Designing a nanobody against a Streptomyces acyltransferase

The target is an acyltransferase domain-containing protein from Streptomyces hygroscopicus, and the sequence used here may be a single domain of it.

Target sequence: VFVFPGQGSQWTGMGAQLLATSPVFAARMHECAQALAPFTDWDLIDVITSAPGAPGLDRVDVVQPATFAIMVSLAALWQANGIHPDAV

Starting nanobody: QVQLQESGGGLVQAGGSLRLSCAASGSILIILVMGWYRQAPGKEREQVAGIFLGGFTKYADSVKGRFTISRDNDTVYLQMNSLKPEDTAVYYCAALLVIEDSTLPLYVYWGQGTQVTVSS

This is the structural model for those sequences.
Amino acid sequence: VFVFPGQGSQWTGMGAQLLATSPVFAARMHECAQALAPFTDWDLIDVITSAPGAPGLDRVDVVQPATFAIMVSLAALWQANGIHPDAV
Amino acid sequence: QVQLQESGGGLVQAGGSLRLSCAASGSILIILVMGWYRQAPGKEREQVAGIFLGGFTKYADSVKGRFTISRDNDTVYLQMNSLKPEDTAVYYCAALLVIEDSTLPLYVYWGQGTQVTVSS
């Protein structure tokens, strides 16, 4: 796992770019979005892409699940490229 | 192989209290969110309360000040005070979690529901 600073907002630009360019990352992100839907009043893809009307990452109920979804999707991408996801 | 086991529902008079419990069991790696939802006849299912990993809680406006969600490991509780007839519904426990033997996907599990009936 690539190490980033502890602020969740630093992940959104990378997440949006990977969503557009990596089928592996995008597939996992959409799975996460489906799982999150019953617990949220917002859409994960909208948050990551900064869509109009999406909440900001300053809300704990947004940043916490969104950061975890990015981490899970990065792990899937790294596994597809032969990189172990348990390395931090 | 994850199960959510609900308990604590029943019939109570208006102004009374009930405490719902929901225990999650199975090969669970981590639970990110646990929560309570309810569905009254002819209405859509609505979120009542949720508790996130780390203790952050959310409540529907209609229950703030009357209901309290809390969590002890893999068990979530909903303390319902000052109950009103409009609180009558089937209450469902839900959990967003990761299973130990998976490739780290997020899963949603739901309980079977427990009836809460508040008489006037």

The site is mostly helical. One stretch of the target presents Arg28, Glu31, Cys32, Ala35, Leu36, Pro38 and Phe39, and another presents Asp61, Pro65, Phe68, Ala69 and Val72, giving a largely nonpolar surface with some charged residues around it. The starting nanobody meets it with all three of its binding loops, CDR1, CDR2 and CDR3, and with part of its framework. Numbering runs sequentially along each chain and follows no antibody scheme.

Every structure and outcome here is a model's prediction, plausible but untested by experiment. Each mutant is made from the current lead, the best design so far, and compared with it. All substitutions are in the nanobody.

1. What does L104W do in CDR3, where the leucine only grazes the target's Arg28, Val72 and Ala75? The modelled interface is essentially unchanged, and the starting design remains the lead. Trp104 rests against the target's Pro85 and forms a backbone hydrogen bond with Arg28. There seems to be room for a large ring here, but little reward for it.

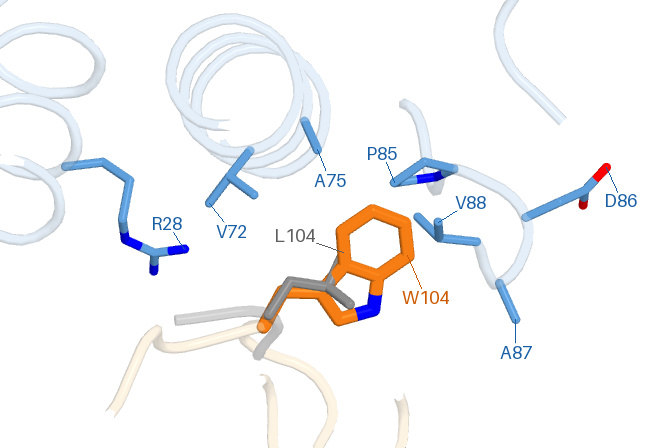
L104W near the target's Arg28, Val72, Ala75 and Pro85, with the old side chain in gray, the new one in orange and target residues in blue. Each close-up shows one of several predicted models, with close polar atoms joined by dashes; the description keeps to bonds found in a majority of the models.

2. What happens when L32F, L96Y and Y107Q come together? Leu32 in CDR1 touches the target's Phe68, while in CDR3 Leu96 lies against Ala35, Leu36 and Phe39, and Tyr107 brushes Ala35. Overall the modelled interface holds level, so none is kept. The nanobody repositions, with Phe32 spreading over the target's Cys32, Ala35, Leu36, Phe68 and Ala69, Tyr96 retaining only Ala35, and Gln107 finding no lasting partner. Hydrogen bonds to the target's Pro38 and Gln64 disappear, so gains and losses may cancel.

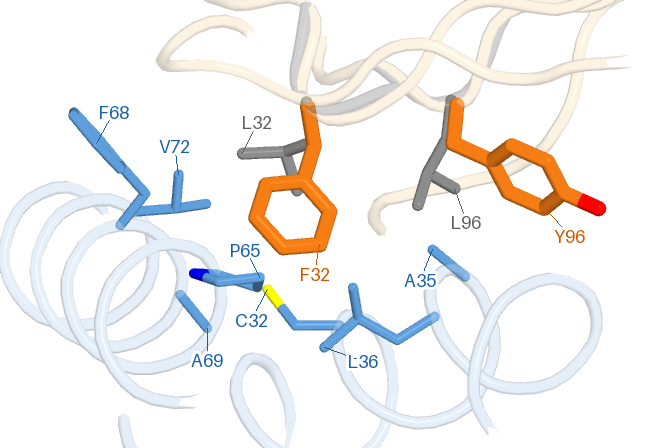
L32F and L96Y near the target's Cys32, Ala35, Leu36 and Phe68, with the old binder laid onto the new pose.

3. How does the nanobody respond to L96T with L106P, when Leu96 covers the target's Ala35, Leu36 and Phe39, and Leu106 meets its Cys32? The modelled interface deteriorates, and the pair is dropped. The mutant cannot be placed reliably on the target. Threonine brings a polar group to a greasy patch and proline restricts the backbone, so either could be responsible.

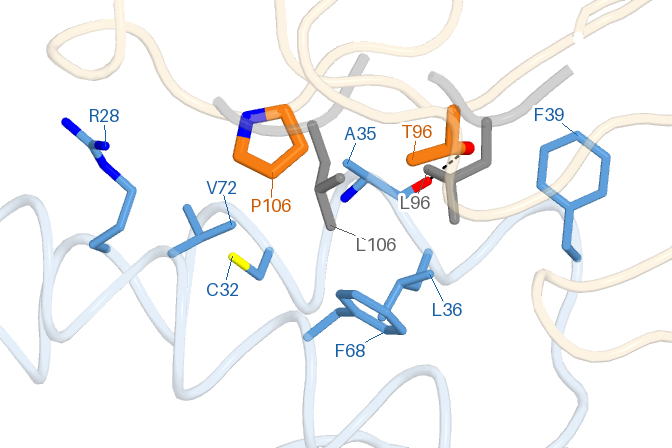
L96T and L106P near the target's Cys32, Ala35, Leu36 and Phe39.

4. What about L53F, T103S and L106F? Leu53 in CDR2 makes a backbone hydrogen bond with the target's Gln64, Thr103 in CDR3 makes one with Arg28, and Leu106 touches Cys32. This combination makes the modelled interface deteriorate, and the lead stands. No dependable arrangement of the complex emerges, and the effect cannot be assigned to any one substitution.

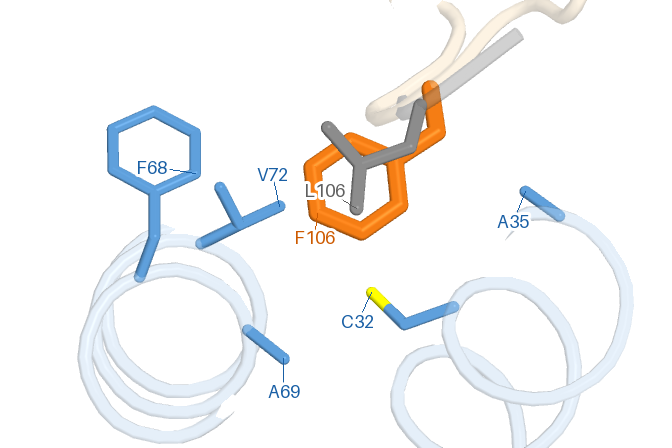
L106F, one of this mutant's substitutions, near the target's Cys32, Phe68, Ala69 and Val72.

5. Does L106I, which swaps the leucine against the target's Cys32 for its isomer, make a difference? It does: the modelled interface deteriorates, and leucine stays. The mutant's placement is uncertain. Isoleucine branches at the beta carbon, right beside the backbone, and that shape may suit this position poorly even though it is just as hydrophobic.

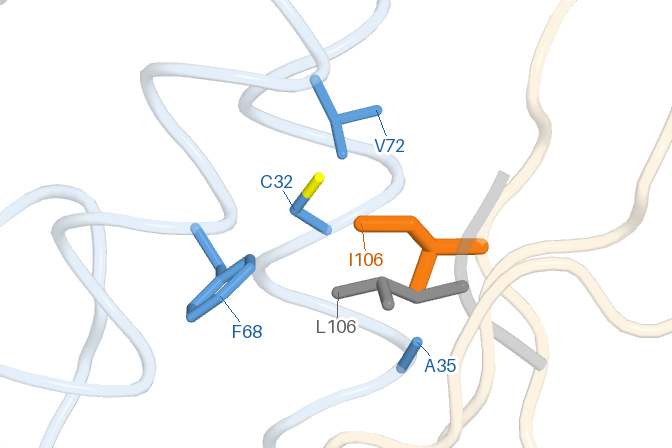
L106I near the target's Cys32, Ala35, Phe68 and Val72.

6. What follows from Y107L, where the tyrosine makes only glancing contact with the target's Ala35? The modelled interface improves, and this mutant becomes the current lead. Leu107 touches Ala35 just as lightly, but its neighbour Leu106 now reaches the target's Ala69. The benefit is probably indirect, with leucine allowing the loop to settle more closely.

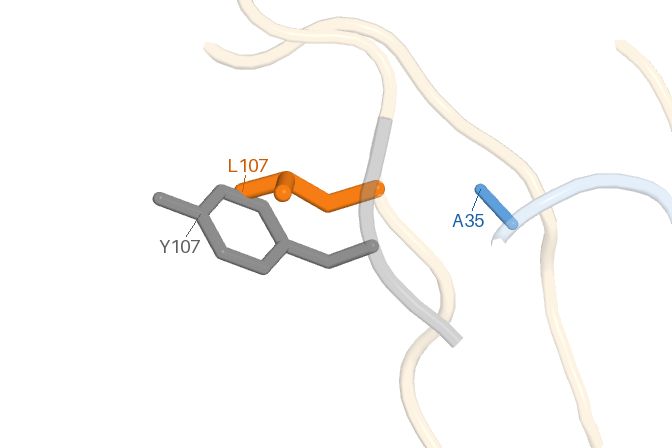
Y107L beside the target's Ala35.

7. How does L96V fare, given that the leucine sits against the target's Ala35, Leu36 and Phe39? The modelled interface deteriorates sharply, and the substitution is set aside. The model no longer finds a convincing way to dock the nanobody. Valine is shorter and beta-branched, and with these neighbours it may fail to fill the space that leucine occupies.

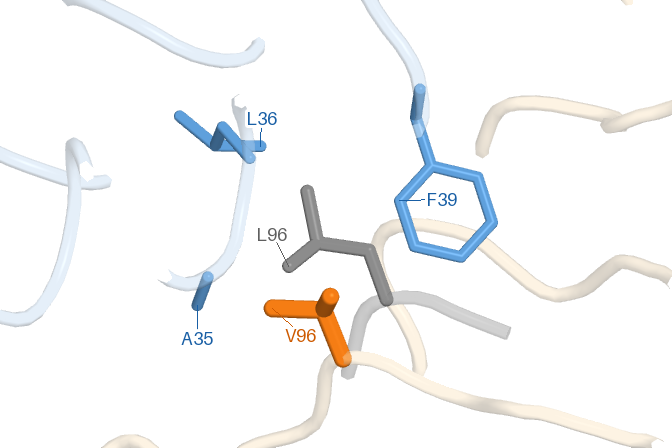
L96V near the target's Ala35, Leu36 and Phe39.

8. What is the effect of S102P, at a CDR3 serine that makes a backbone hydrogen bond with the target's Gln79? There is no appreciable change in the modelled interface, and the lead keeps serine. Pro102 preserves the bond, which suggests that the loop can accommodate a rigid residue here.

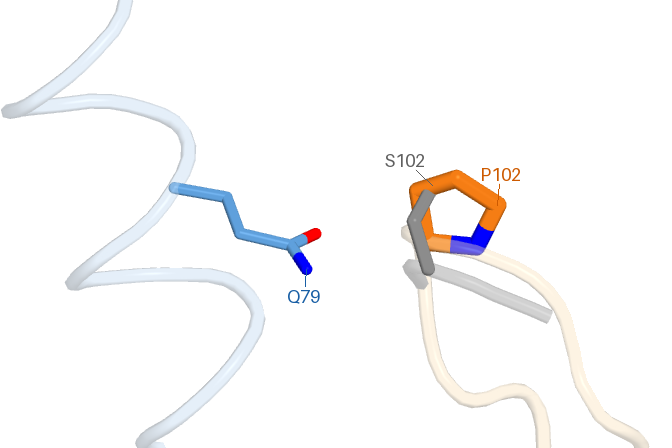
S102P beside the target's Gln79.

9. Does L29F matter, when this CDR1 leucine has no persistent contact with the target? The modelled interface improves, and Phe29 is carried forward. The phenylalanine has no lasting contact either. Elsewhere, the nanobody's Val98, Thr103 and Pro105 gain contacts with the target's Phe68, Gln79 and Arg28, respectively. The nanobody's Lys58 is no longer close to the like-charged target Arg59, and Ser102 gives up its bond to Gln79. The ring may act by adjusting how the loops sit.

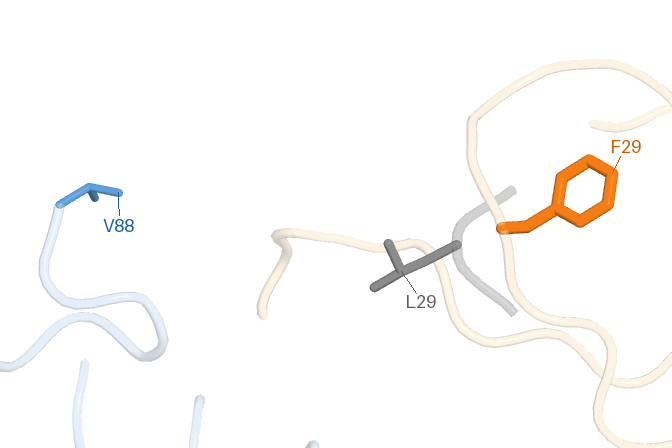
L29F with the target's Val88.

10. Where does L96I take the design, again replacing the leucine on the target's Ala35, Leu36 and Phe39? A large deterioration of the modelled interface follows, and the lead is retained. The complex has no trustworthy predicted arrangement. Isoleucine matches leucine in size, so shape seems to matter here as well as volume.

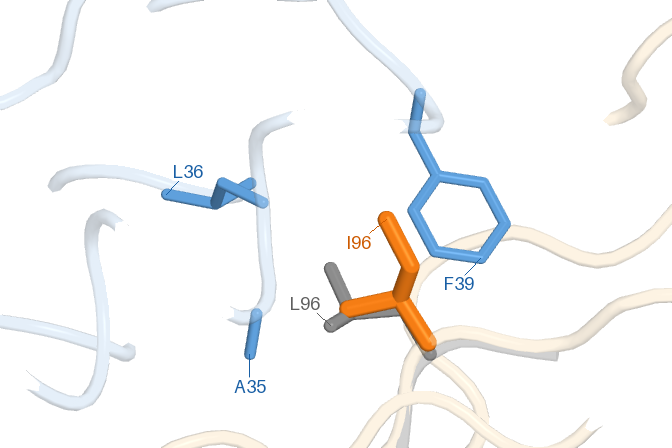
L96I near the target's Ala35, Leu36 and Phe39, with the mutant laid onto the earlier design's pose.

11. And what of L107I, where the leucine just brushes the target's Ala35? The modelled interface deteriorates, so Leu107 remains. Isoleucine keeps the light touch, but the nanobody's Phe52, Val98 and Thr103 lose their respective contacts with the target's Pro65, Phe68 and Gln79. Its Lys58 gains contact with the target's Asp61 but again approaches Arg59, and Ser102 regains its bond to Gln79. Position 107 appears to influence the seating of the whole nanobody.

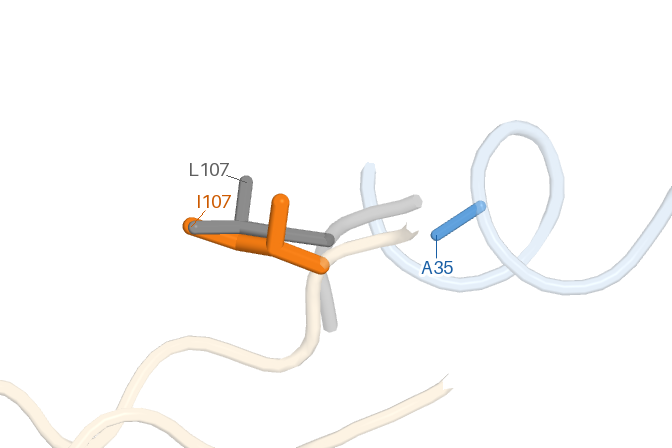
L107I beside the target's Ala35.

12. What does L104P do to a position that lightly touches the target's Arg28 and Val72? Here the modelled interface deteriorates severely, and proline is not adopted. The mutant lacks a well-defined position on the target. Since tryptophan is tolerated here, the likelier problem is the backbone, which proline constrains and deprives of its amide hydrogen.

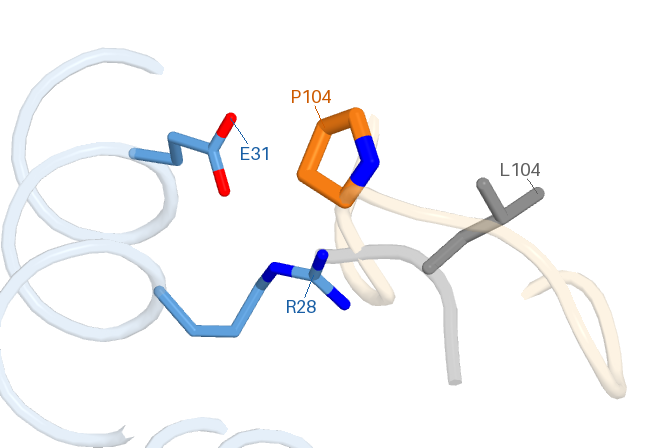
L104P near the target's Arg28 and Glu31, with the mutant laid onto the earlier design's pose.

13. With Phe29 now present, how does L96V behave at the leucine contacting the target's Ala35, Leu36 and Phe39? Once more the modelled interface deteriorates greatly, leaving the lead as it is. The docking is again unresolved, so Phe29 apparently does not compensate for the shorter side chain.

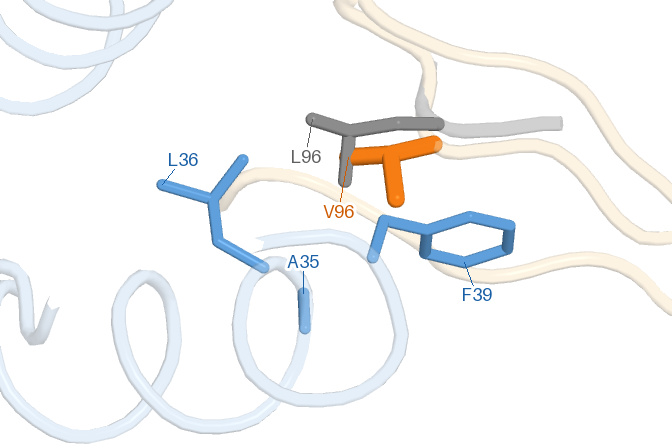
L96V with the target's Ala35, Leu36 and Phe39.

14. What does L106F do alone, now that Leu106 nestles among the target's Cys32, Leu36, Phe68 and Ala69? The modelled interface stays about the same, and the lead keeps leucine. Phe106 holds those contacts except for Leu36, while the nanobody's Phe52 gains the target's Thr40. This hydrophobic patch seems to accept a ring without preferring it.

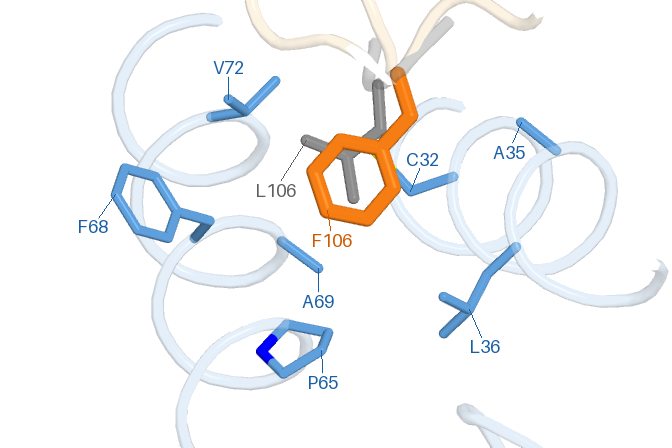
L106F among the target's Cys32, Leu36, Phe68 and Ala69.

15. What comes of combining L96V, P105R and V108L in CDR3? Leu96 touches the target's Ala35, Leu36 and Phe39, Pro105 lies against Arg28 and Glu31, and Val108 meets Ala35 and Phe39. Together they improve the modelled interface, and all three enter the current lead. Val96 keeps the leucine's partners, and Leu108 contacts Ala35 and Pro38. Arg105 forms a salt bridge with Glu31, although it also sits near the positive Arg28. The nanobody's Leu104 gains a backbone hydrogen bond to Arg28 and contact with the target's Val72. Valine alone is harmful, so its companions seem to change what position 96 needs. Perhaps the longer Leu108 complements it, but no mutant separates their contributions.

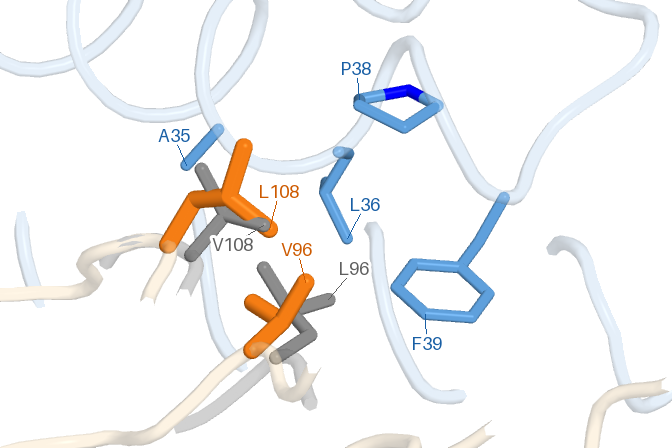
L96V and V108L near the target's Ala35, Leu36, Pro38 and Phe39.

16. What happens with G35S, at the end of CDR1, where the glycine only skims the target's Phe39? The modelled interface deteriorates markedly, and glycine is kept. The model cannot settle on a placement for this mutant. Having no side chain, glycine may leave room for the Phe39 ring that even a small polar serine would crowd.

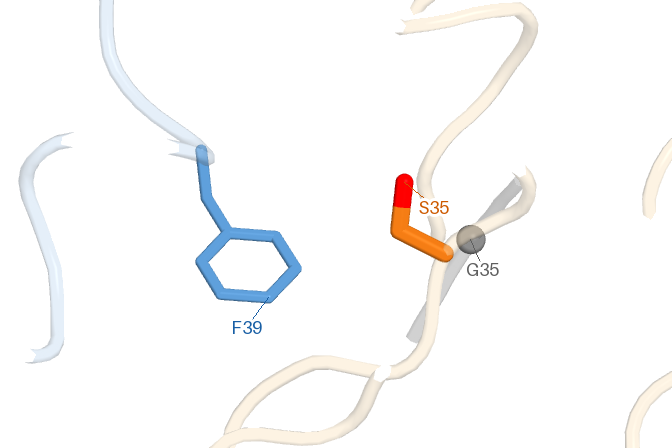
G35S beside the target's Phe39.

17. How do L32I and L106M work out together? Leu32 rests on the target's Pro65 and Phe68, and Leu106 contacts Cys32, Phe68, Ala69 and Val72. With this pair the modelled interface improves, giving a new lead. Ile32 keeps the same partners, while Met106 exchanges Val72 for Leu36. The nanobody's Val98 picks up Val72, and its Phe52 and Leu107 reach the target's Thr40 and Glu31, respectively. Flexible, unbranched methionine may fit well between the helices, though the credit belongs to the pair.

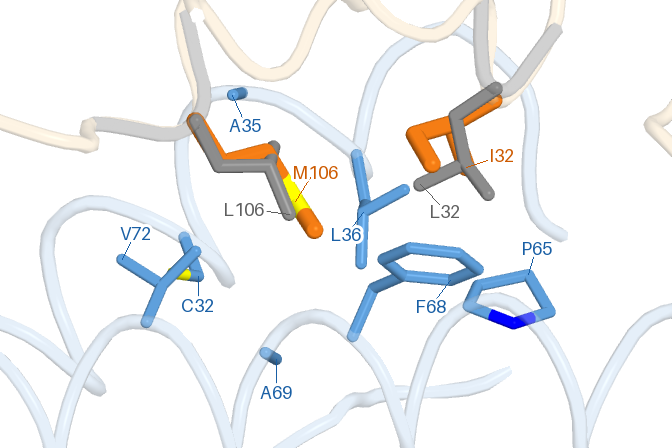
L106M and L32I near the target's Cys32, Leu36, Pro65, Phe68 and Ala69.

18. What does V96I change, adding one carbon to the valine that touches the target's Ala35, Leu36 and Phe39? The result is a steep deterioration in the modelled interface, so valine stays. Ile96 has the same partners and Leu108 gains Phe39, but the nanobody's Phe52 loses the target's Phe39 and Thr40, and its Lys58 comes close to the target's Arg59. The extra carbon may disturb a close fit around Phe39.

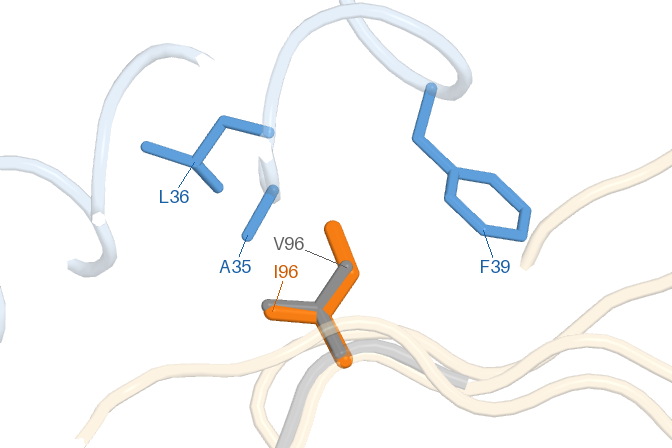
V96I near the target's Ala35, Leu36 and Phe39.

19. How does S102P play out in this lead, where the serine again makes a backbone hydrogen bond with the target's Gln79? This time the modelled interface improves, and proline is carried forward. Pro102 has no sustained target contact, while neighbouring Thr103 gains contact with Gln79 and loses its backbone bond to Arg28. The contacts do not explain the gain. Proline may stabilize a loop shape that has become useful since the earlier, neutral attempt.

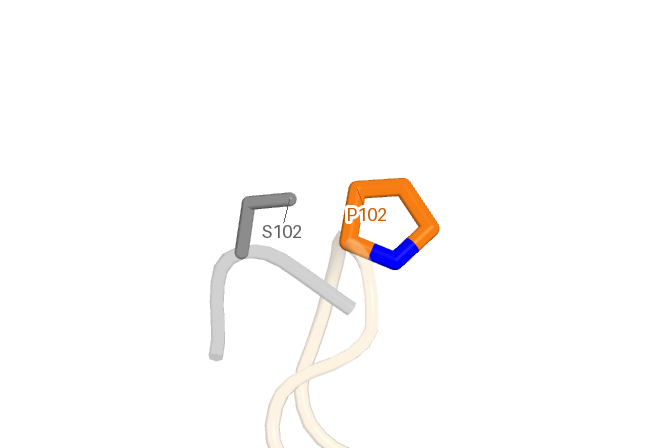
S102P, with no target residue close enough to be drawn.

That mutant is the best design overall. It carries L29F, L32I, L96V, S102P, P105R, L106M, Y107L and V108L, and its interface is predicted with confidence and greatly improved over the start.

Final nanobody: QVQLQESGGGLVQAGGSLRLSCAASGSIFIIIVMGWYRQAPGKEREQVAGIFLGGFTKYADSVKGRFTISRDNDTVYLQMNSLKPEDTAVYYCAAVLVIEDPTLRMLLYWGQGTQVTVSS

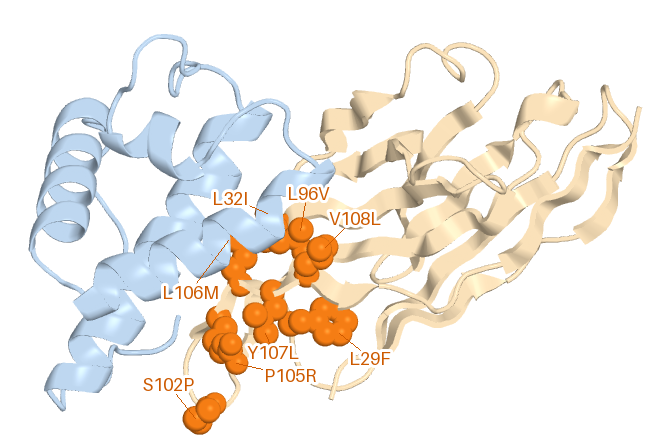
The whole final complex, with the target in pale blue, the nanobody in pale orange and the side chains that differ from the start as orange spheres.

So what does this target want from a binder? The predictions favor close-fitting hydrophobic side chains over two adjoining patches. The target's Ala35, Leu36, Pro38 and Phe39 are covered by the nanobody's Val33, Tyr37, Phe52, Ala94, Val96 and Leu108, with Gly35 best left as it is. Position 96 is especially sensitive: leucine suits the original surroundings, while valine is favored only in the company of Arg105 and Leu108. Around the target's Phe68, the nanobody supplies Ile30, Ile32, Leu53, Val98 and Met106. Position 106 accepts leucine, phenylalanine or methionine, all nonpolar and unbranched at the beta carbon.

At the edges, the favored design pairs its Arg105 with the target's Glu31 and its Lys58 with Asp41. It also makes hydrogen bonds from Tyr37 to the backbone of the target's Pro38, and between the Leu104 backbone and the target's Arg28. Phe29, Pro102 and Leu107 seem to help indirectly, by shaping the loops.

The predictions argue against isoleucine at nanobody positions 96, 106 and 107, proline at 104 and serine at 35. They also caution against judging a substitution apart from its neighbours, since the same change can have a different effect in a different lead.